The target is a ribosomal protein eL8/eL30/eS12/Gadd45 domain-containing protein from unclassified Bacillota.

Target sequence: MNPASILGFAQAAGRLASGDGAVERALRQGRAVLVLIAVDAGAVTVRRFQHLCSAAGVPWIHWGRKAVLGSWLGQRPRAVLAVCDPHFARLLREAVGEGETS

Starting minibinder sequence: MSEKERQLEELADILKGAVEQTSDKEEILKALERIKRRAERTFGLAGDPELDELFDEFFRKVES

Structure prediction before any mutation:
Amino acid sequence: MNPASILGFAQAAGRLASGDGAVERALRQGRAVLVLIAVDAGAVTVRRFQHLCSAAGVPWIHWGRKAVLGSWLGQRPRAVLAVCDPHFARLLREAVGEGETS
Amino acid sequence: MSEKERQLEELADILKGAVEQTSDKEEILKALERIKRRAERTFGLAGDPELDELFDEFFRKVES
């Protein structure tokens, strides 16, 4: 299953947080399992979410472009997404071929 | 196994997770409908009787 399909199913299942505010809330509430940060996200955003993920013990990956991620979800460009389900997180990691980013 | 059989097995796992993570029956039913519509587009299975029966099974479980 490709990343666009995995993210789309996660969104349909109510297991995807998209955008800075929603992802931060998902991290603080302990719902986030994997965070995806767009490769063209601004440096401040990247640092902030790397810190939030580290504090929450949640892995993150640096993948995809804001506009493309947004379009797959029927939304405006999105710099950050959180997958809130272990099954979808595993599928996404396998499809992207990346583990936790250092 | 066939590609369709694999796709249906993956969907069954997704549906089990969706039902297990929410106790609100109305929210589960809405999620099942959204997942079904997404699967129809993603796999090109709109109107497929095996896809319909898979989702009807889960709809029945939630409603019972």

All structures and binding outcomes here come from computed models of the complex, not from measurements.

The first design combines L11->V on the binder's first helix with R34->V, I35->Q and R38->V on its second. The original residues cover target G8, F9, A12 and A13, and R34 hydrogen-bonds to the A12 backbone. The predicted direction for binding is sharply downward, with no reliable placement of the binder. Shorter side chains and a polar glutamine may cover this nonpolar patch poorly, though no single swap can be blamed.

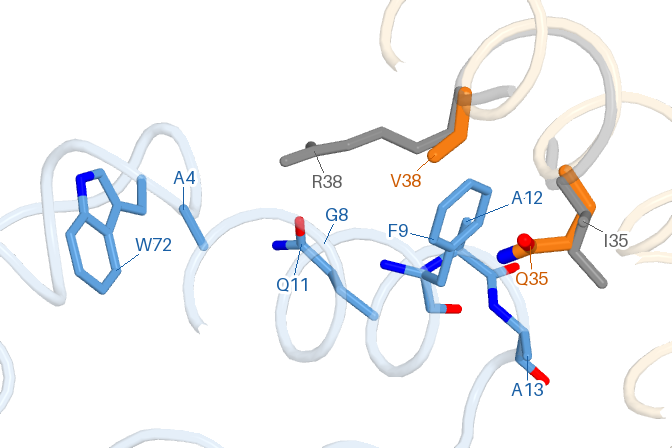
I35->Q and R38->V overlaid on the earlier pose, with old side chains gray, new ones orange and target residues, including G8, F9, A12 and A13, blue. Only one of the repeated predictions is pictured each time, with dashes for its possible hydrogen bonds; the text follows the consensus of the predictions, so the two can differ.

G17->I adds a side chain to the first helix, where glycine only grazes target R15. This design is predicted to bind more strongly than the start and becomes the parent sequence, the base for further swaps. I17 rests against target R15, D85, H87 and F88, probably filling vacant space. Elsewhere, binder R38 gains a hydrogen bond to the target's G8 backbone, while binder T22 loses its bond to R15.

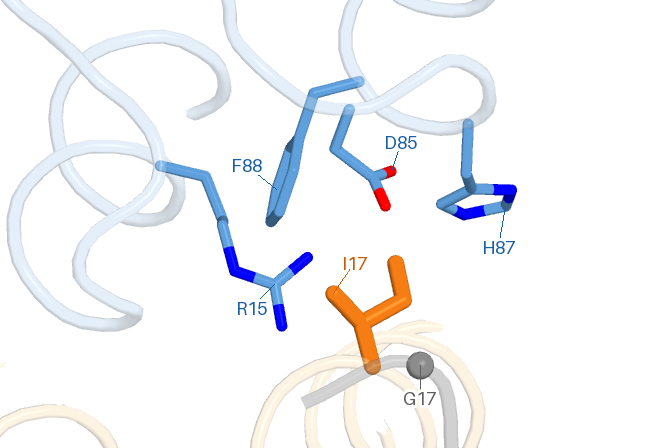
G17->I with target R15, D85, H87 and F88.

I17->M puts a flexible, unbranched chain among those same target residues. With it in place, predicted binding falls, and I17 stays. Methionine keeps target D85 and F88 but loses R15 and H87, and binder R38's bond to target G8 disappears. Isoleucine's branched shape seems to fit better.

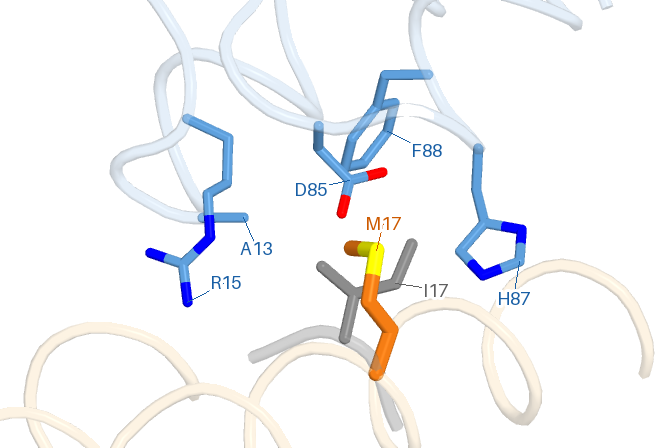
I17->M with target A13, R15, D85, H87 and F88.

E10->D, I17->L, R34->Q and F43->W change residues that touch target M1, the F88 site, A12 and F9, respectively. Modelled binding heads steeply down, and the set is dropped. The complex is too uncertain to show which swap is responsible, so leucine at 17 cannot be judged separately.

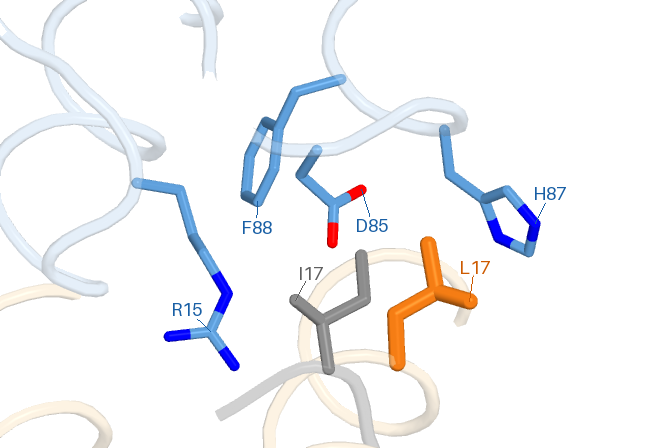
I17->L with target R15, D85, H87 and F88.

A31->R lengthens a second-helix residue that just brushes target A12. This binder is expected to bind more strongly than the parent sequence, and R31 is carried forward. Arginine lies against target A13, and its reach may outweigh the nearby positive charge of target R15. Binder E10 also gains a hydrogen bond to target H87, while binder R34 loses its bond to the A12 backbone.

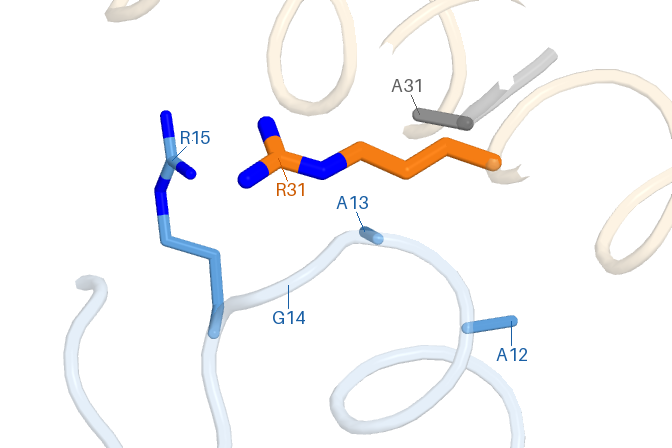
A31->R with target A12, A13, G14 and R15.

E10->W replaces the first-helix glutamate that touches target M1 and bonds to H87. With tryptophan there, computed binding falls, so E10 remains. The ring contacts target M1, F9 and L91, but the hydrogen bond is gone and binder I14 loses contact with F9. The added nonpolar surface apparently does not repay what it displaces.

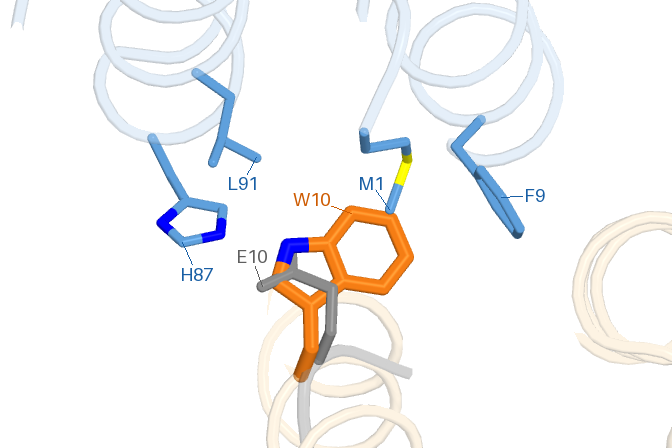
E10->W with target M1, F9, H87 and L91.

I14->L moves a side-chain branch in the first helix, where isoleucine meets target F9 and F88. The predicted effect on binding is a large loss, and I14 is retained. No dependable pose emerges. Since the two residues match in size and are both nonpolar, the likely issue is shape.

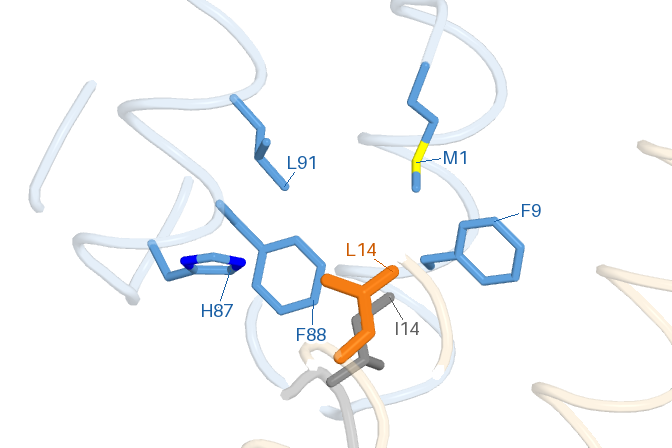
I14->L with target M1, F9, H87, F88 and L91.

The next design makes E10->A, L11->E, R31->E and R38->M. On the target, the old residues contact M1 and H87, F9, A13, and G8 and F9, respectively. It is predicted to bind far more weakly than the parent sequence and is set aside without a trustworthy pose. A carboxylate beside F9 and the removal of hydrogen-bonding groups are plausible costs, but they cannot be separated.

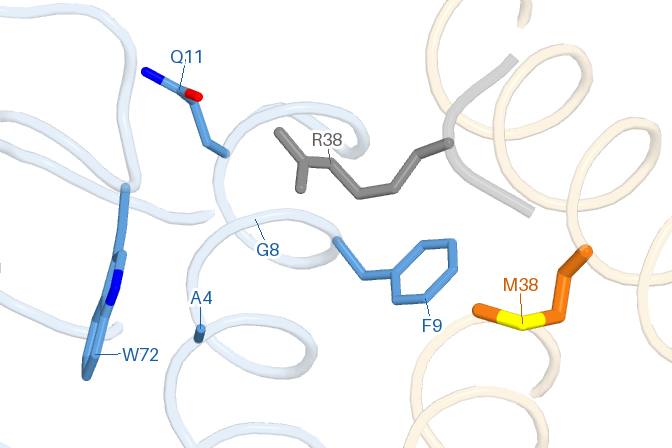
R38->M overlaid on the earlier pose, with target A4, G8, F9, Q11 and W72.

I17->R introduces a charge where isoleucine contacts target R15, D85, H87 and F88 and, in this parent sequence, bonds to R15 through its backbone. With arginine in place, predicted binding drops steeply, and I17 stays. The binder's position is unresolved. Although target D85 could offer a salt bridge, the site seems to prefer compact nonpolar bulk, and R15 may repel the new charge.

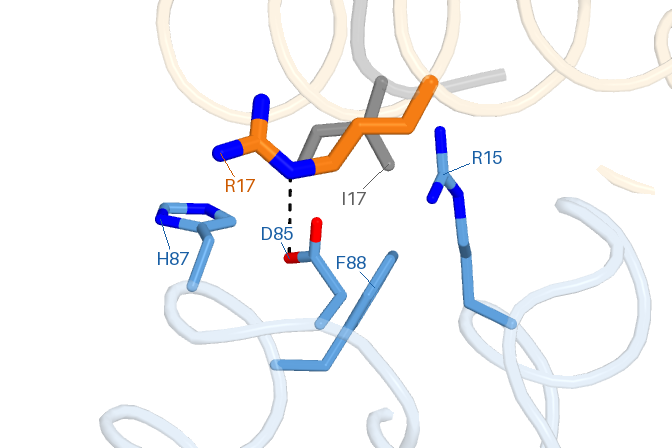
I17->R with target R15, D85, H87 and F88.

E20->L alters the loop between the binder's helices, where glutamate makes only glancing contact with target R15. The computed direction for binding is downward, and E20 is kept. L20 forms a backbone hydrogen bond to R15, which does not explain the loss. Leucine may simply be left with little to bury itself against.

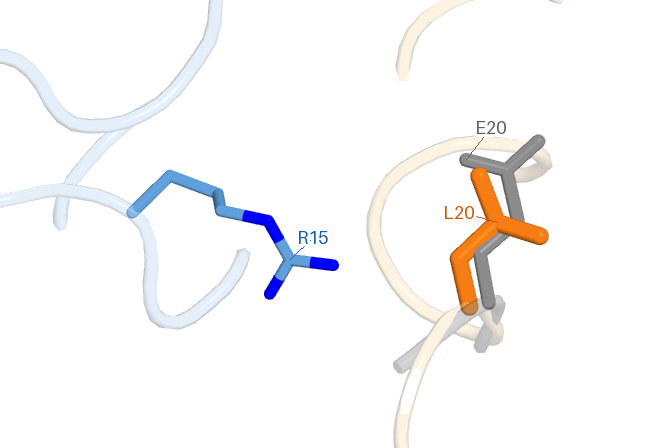
E20->L with target R15.

D13->R reverses the charge of a first-helix residue at the fringe of target H87. This design is predicted to bind more strongly than the parent sequence and replaces it. Arginine also only skims H87 in this model, so the contacts leave the gain unexplained.

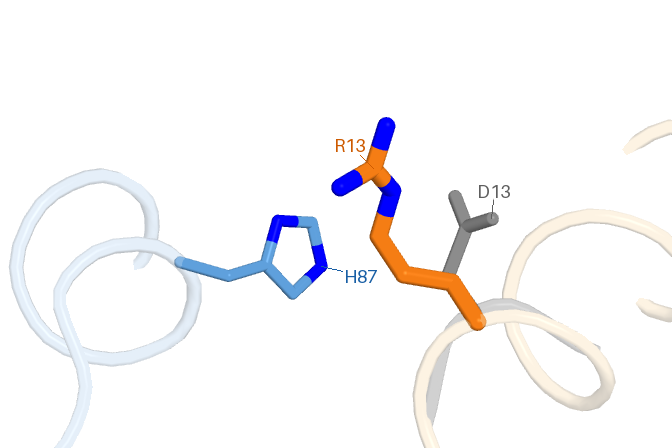
D13->R with target H87.

E10->R, L11->F, A39->K and F43->H come together. Binder E10 contacts target M1 and H87, while the others surround target F9. With these swaps, expected binding falls a long way, and none is adopted. The model gives no credible arrangement. Crowding and added polarity around F9 could contribute, as could losing glutamate's bond to H87.

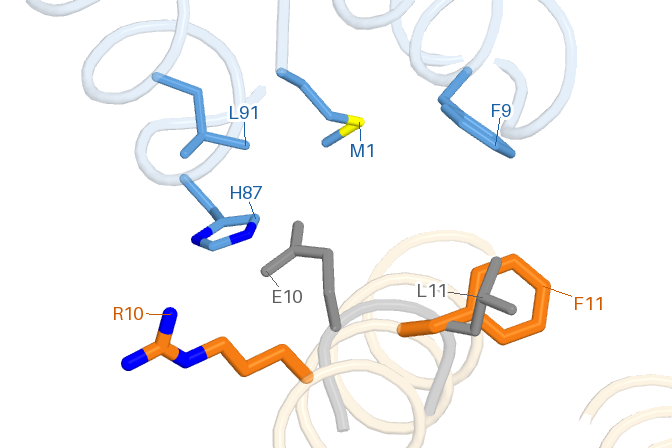
E10->R and L11->F overlaid on the earlier pose, with target M1, F9, H87 and L91.

A39->W enlarges a small second-helix residue lying against target F9. Predicted binding moves downward, leaving the parent sequence unchanged. Tryptophan still touches F9, but binder L11 and T42 no longer do. Bulk here probably keeps the neighboring side chains away from the target's ring.

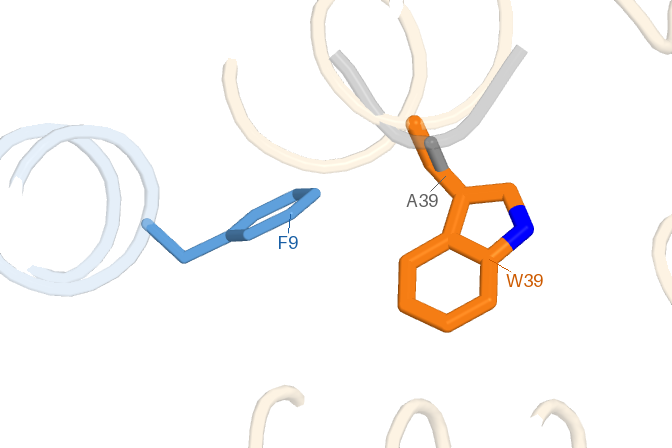
A39->W with target F9.

R31->Q substitutes a shorter, neutral side chain for the arginine resting on target A13. This binder is modelled as binding far more weakly than the parent sequence, so R31 stays. Glutamine scarcely reaches target A12, A13 and G14. Binder Q21 gains a hydrogen bond to the G14 backbone, but binder I17 loses its backbone bond to target R15. As with alanine at 31, insufficient reach is a reasonable reading, though charge may also matter.

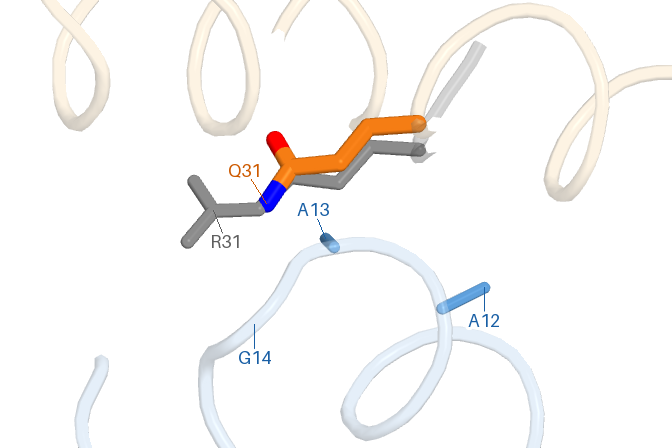
R31->Q with target A12, A13 and G14.

E10->L, R31->H, I35->R and F43->W replace the binder's partner for target M1 and H87, along with residues covering target F9, A12 and A13. With them in place, predicted binding plunges, and the design is discarded. No pose is firm enough to read. Arginine at 35 would bring charge onto a nonpolar surface, one of several possible causes.

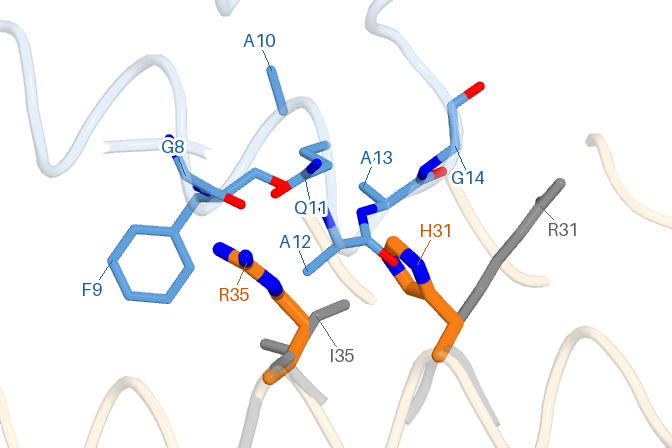
R31->H and I35->R overlaid on the earlier pose, with target G8 through G14.

Another design combines E9->A, Q21->H, I35->V and A39->G. Binder E9 has no consistent target contact, and loop residue Q21 touches and hydrogen-bonds to target R15. Binder I35 covers target F9, A12 and A13, and binder A39 meets F9. The predicted direction for binding is upward, and all four swaps enter the parent sequence. A9 still lacks a steady partner, V35 keeps only A12 and A13, and H21 and G39 merely graze R15 and F9, respectively. Meanwhile, binder E20 gains a backbone hydrogen bond to target R15, and binder R31 reaches target G14. Smaller side chains may let the binder settle differently, but no individual swap can take the credit.

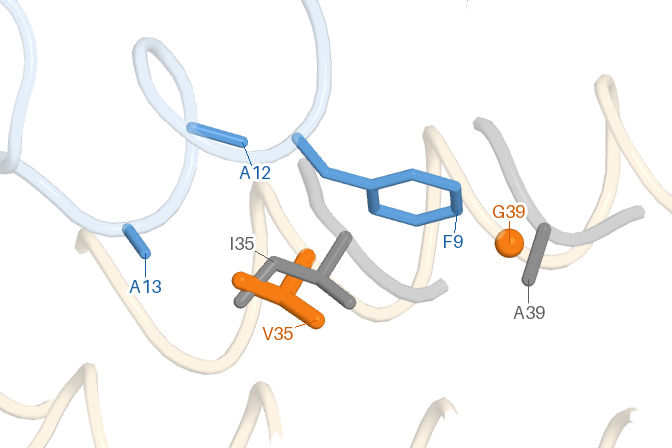
I35->V and A39->G with target F9, A12 and A13.

R38->Q removes the charge from a second-helix residue lying across target G8 and F9. This design is predicted to bind about as strongly as the parent sequence, which keeps R38. Glutamine preserves the same contacts, suggesting that the charge matters little here.

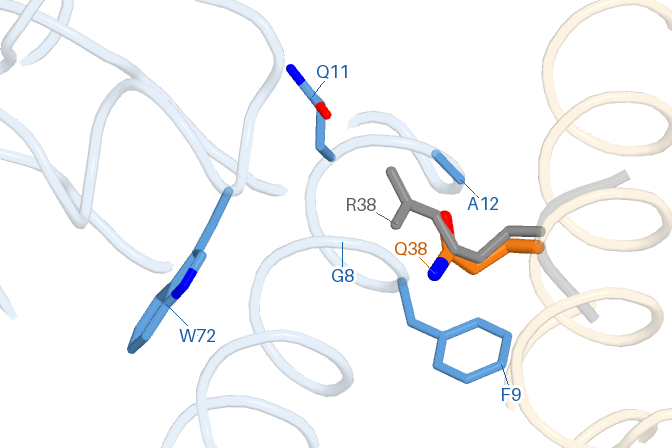
R38->Q with target G8, F9, Q11, A12 and W72.

The best design overall carries E9->A, D13->R, G17->I, Q21->H, A31->R, I35->V and A39->G. Its interface is confidently modelled, and it is predicted to bind far better than the start.

Final sequence: MSEKERQLAELARILKIAVEHTSDKEEILKRLERVKRRGERTFGLAGDPELDELFDEFFRKVES

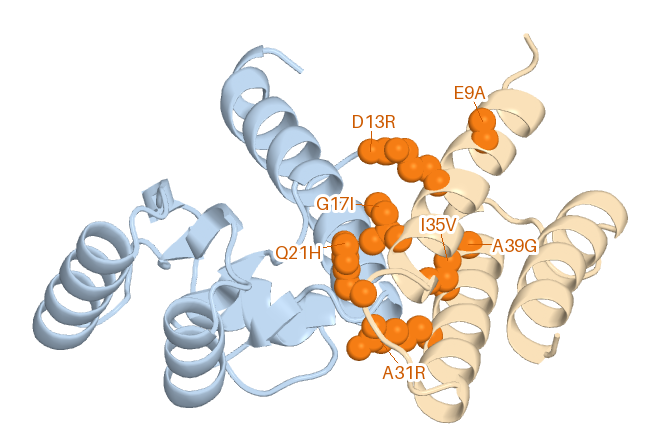
The whole final complex, with the target pale blue, the binder pale orange and side chains that differ from the start shown as orange spheres.

The predictions favor a binder that fits closely shaped nonpolar side chains around target F9 and F88. Binder I14 spans both rings, with L11, R38, T42 and F43 completing the surroundings of F9. Binder I17 occupies the site formed by target R15, D85, H87 and F88. Isoleucine is the preferred residue among those tried at both 14 and 17, where even leucine and methionine, respectively, fall short.

Along target A12 to G14, the models favor the long arginine at binder position 31, with binder A18, R34 and V35 covering the alanines. At the edges, binder E10 hydrogen-bonds to target H87, and the backbone at binder positions 17 and 20 holds target R15. Arginine is preferred to aspartate at binder 13, and in the final model it lies against H87 despite the nearby target R90. Binder position 38 accepts arginine or glutamine, while V35 and G39 are supported only as part of a group.

The predictions argue against tryptophan at binder 10 or 39, arginine at 17, leucine at 20 and glutamine at 31. Less conclusively, they discourage charged or polar residues at 11 and 35, which appear only in combined swaps. Above all, they favor filling open space without dislodging the side chains already around target F9.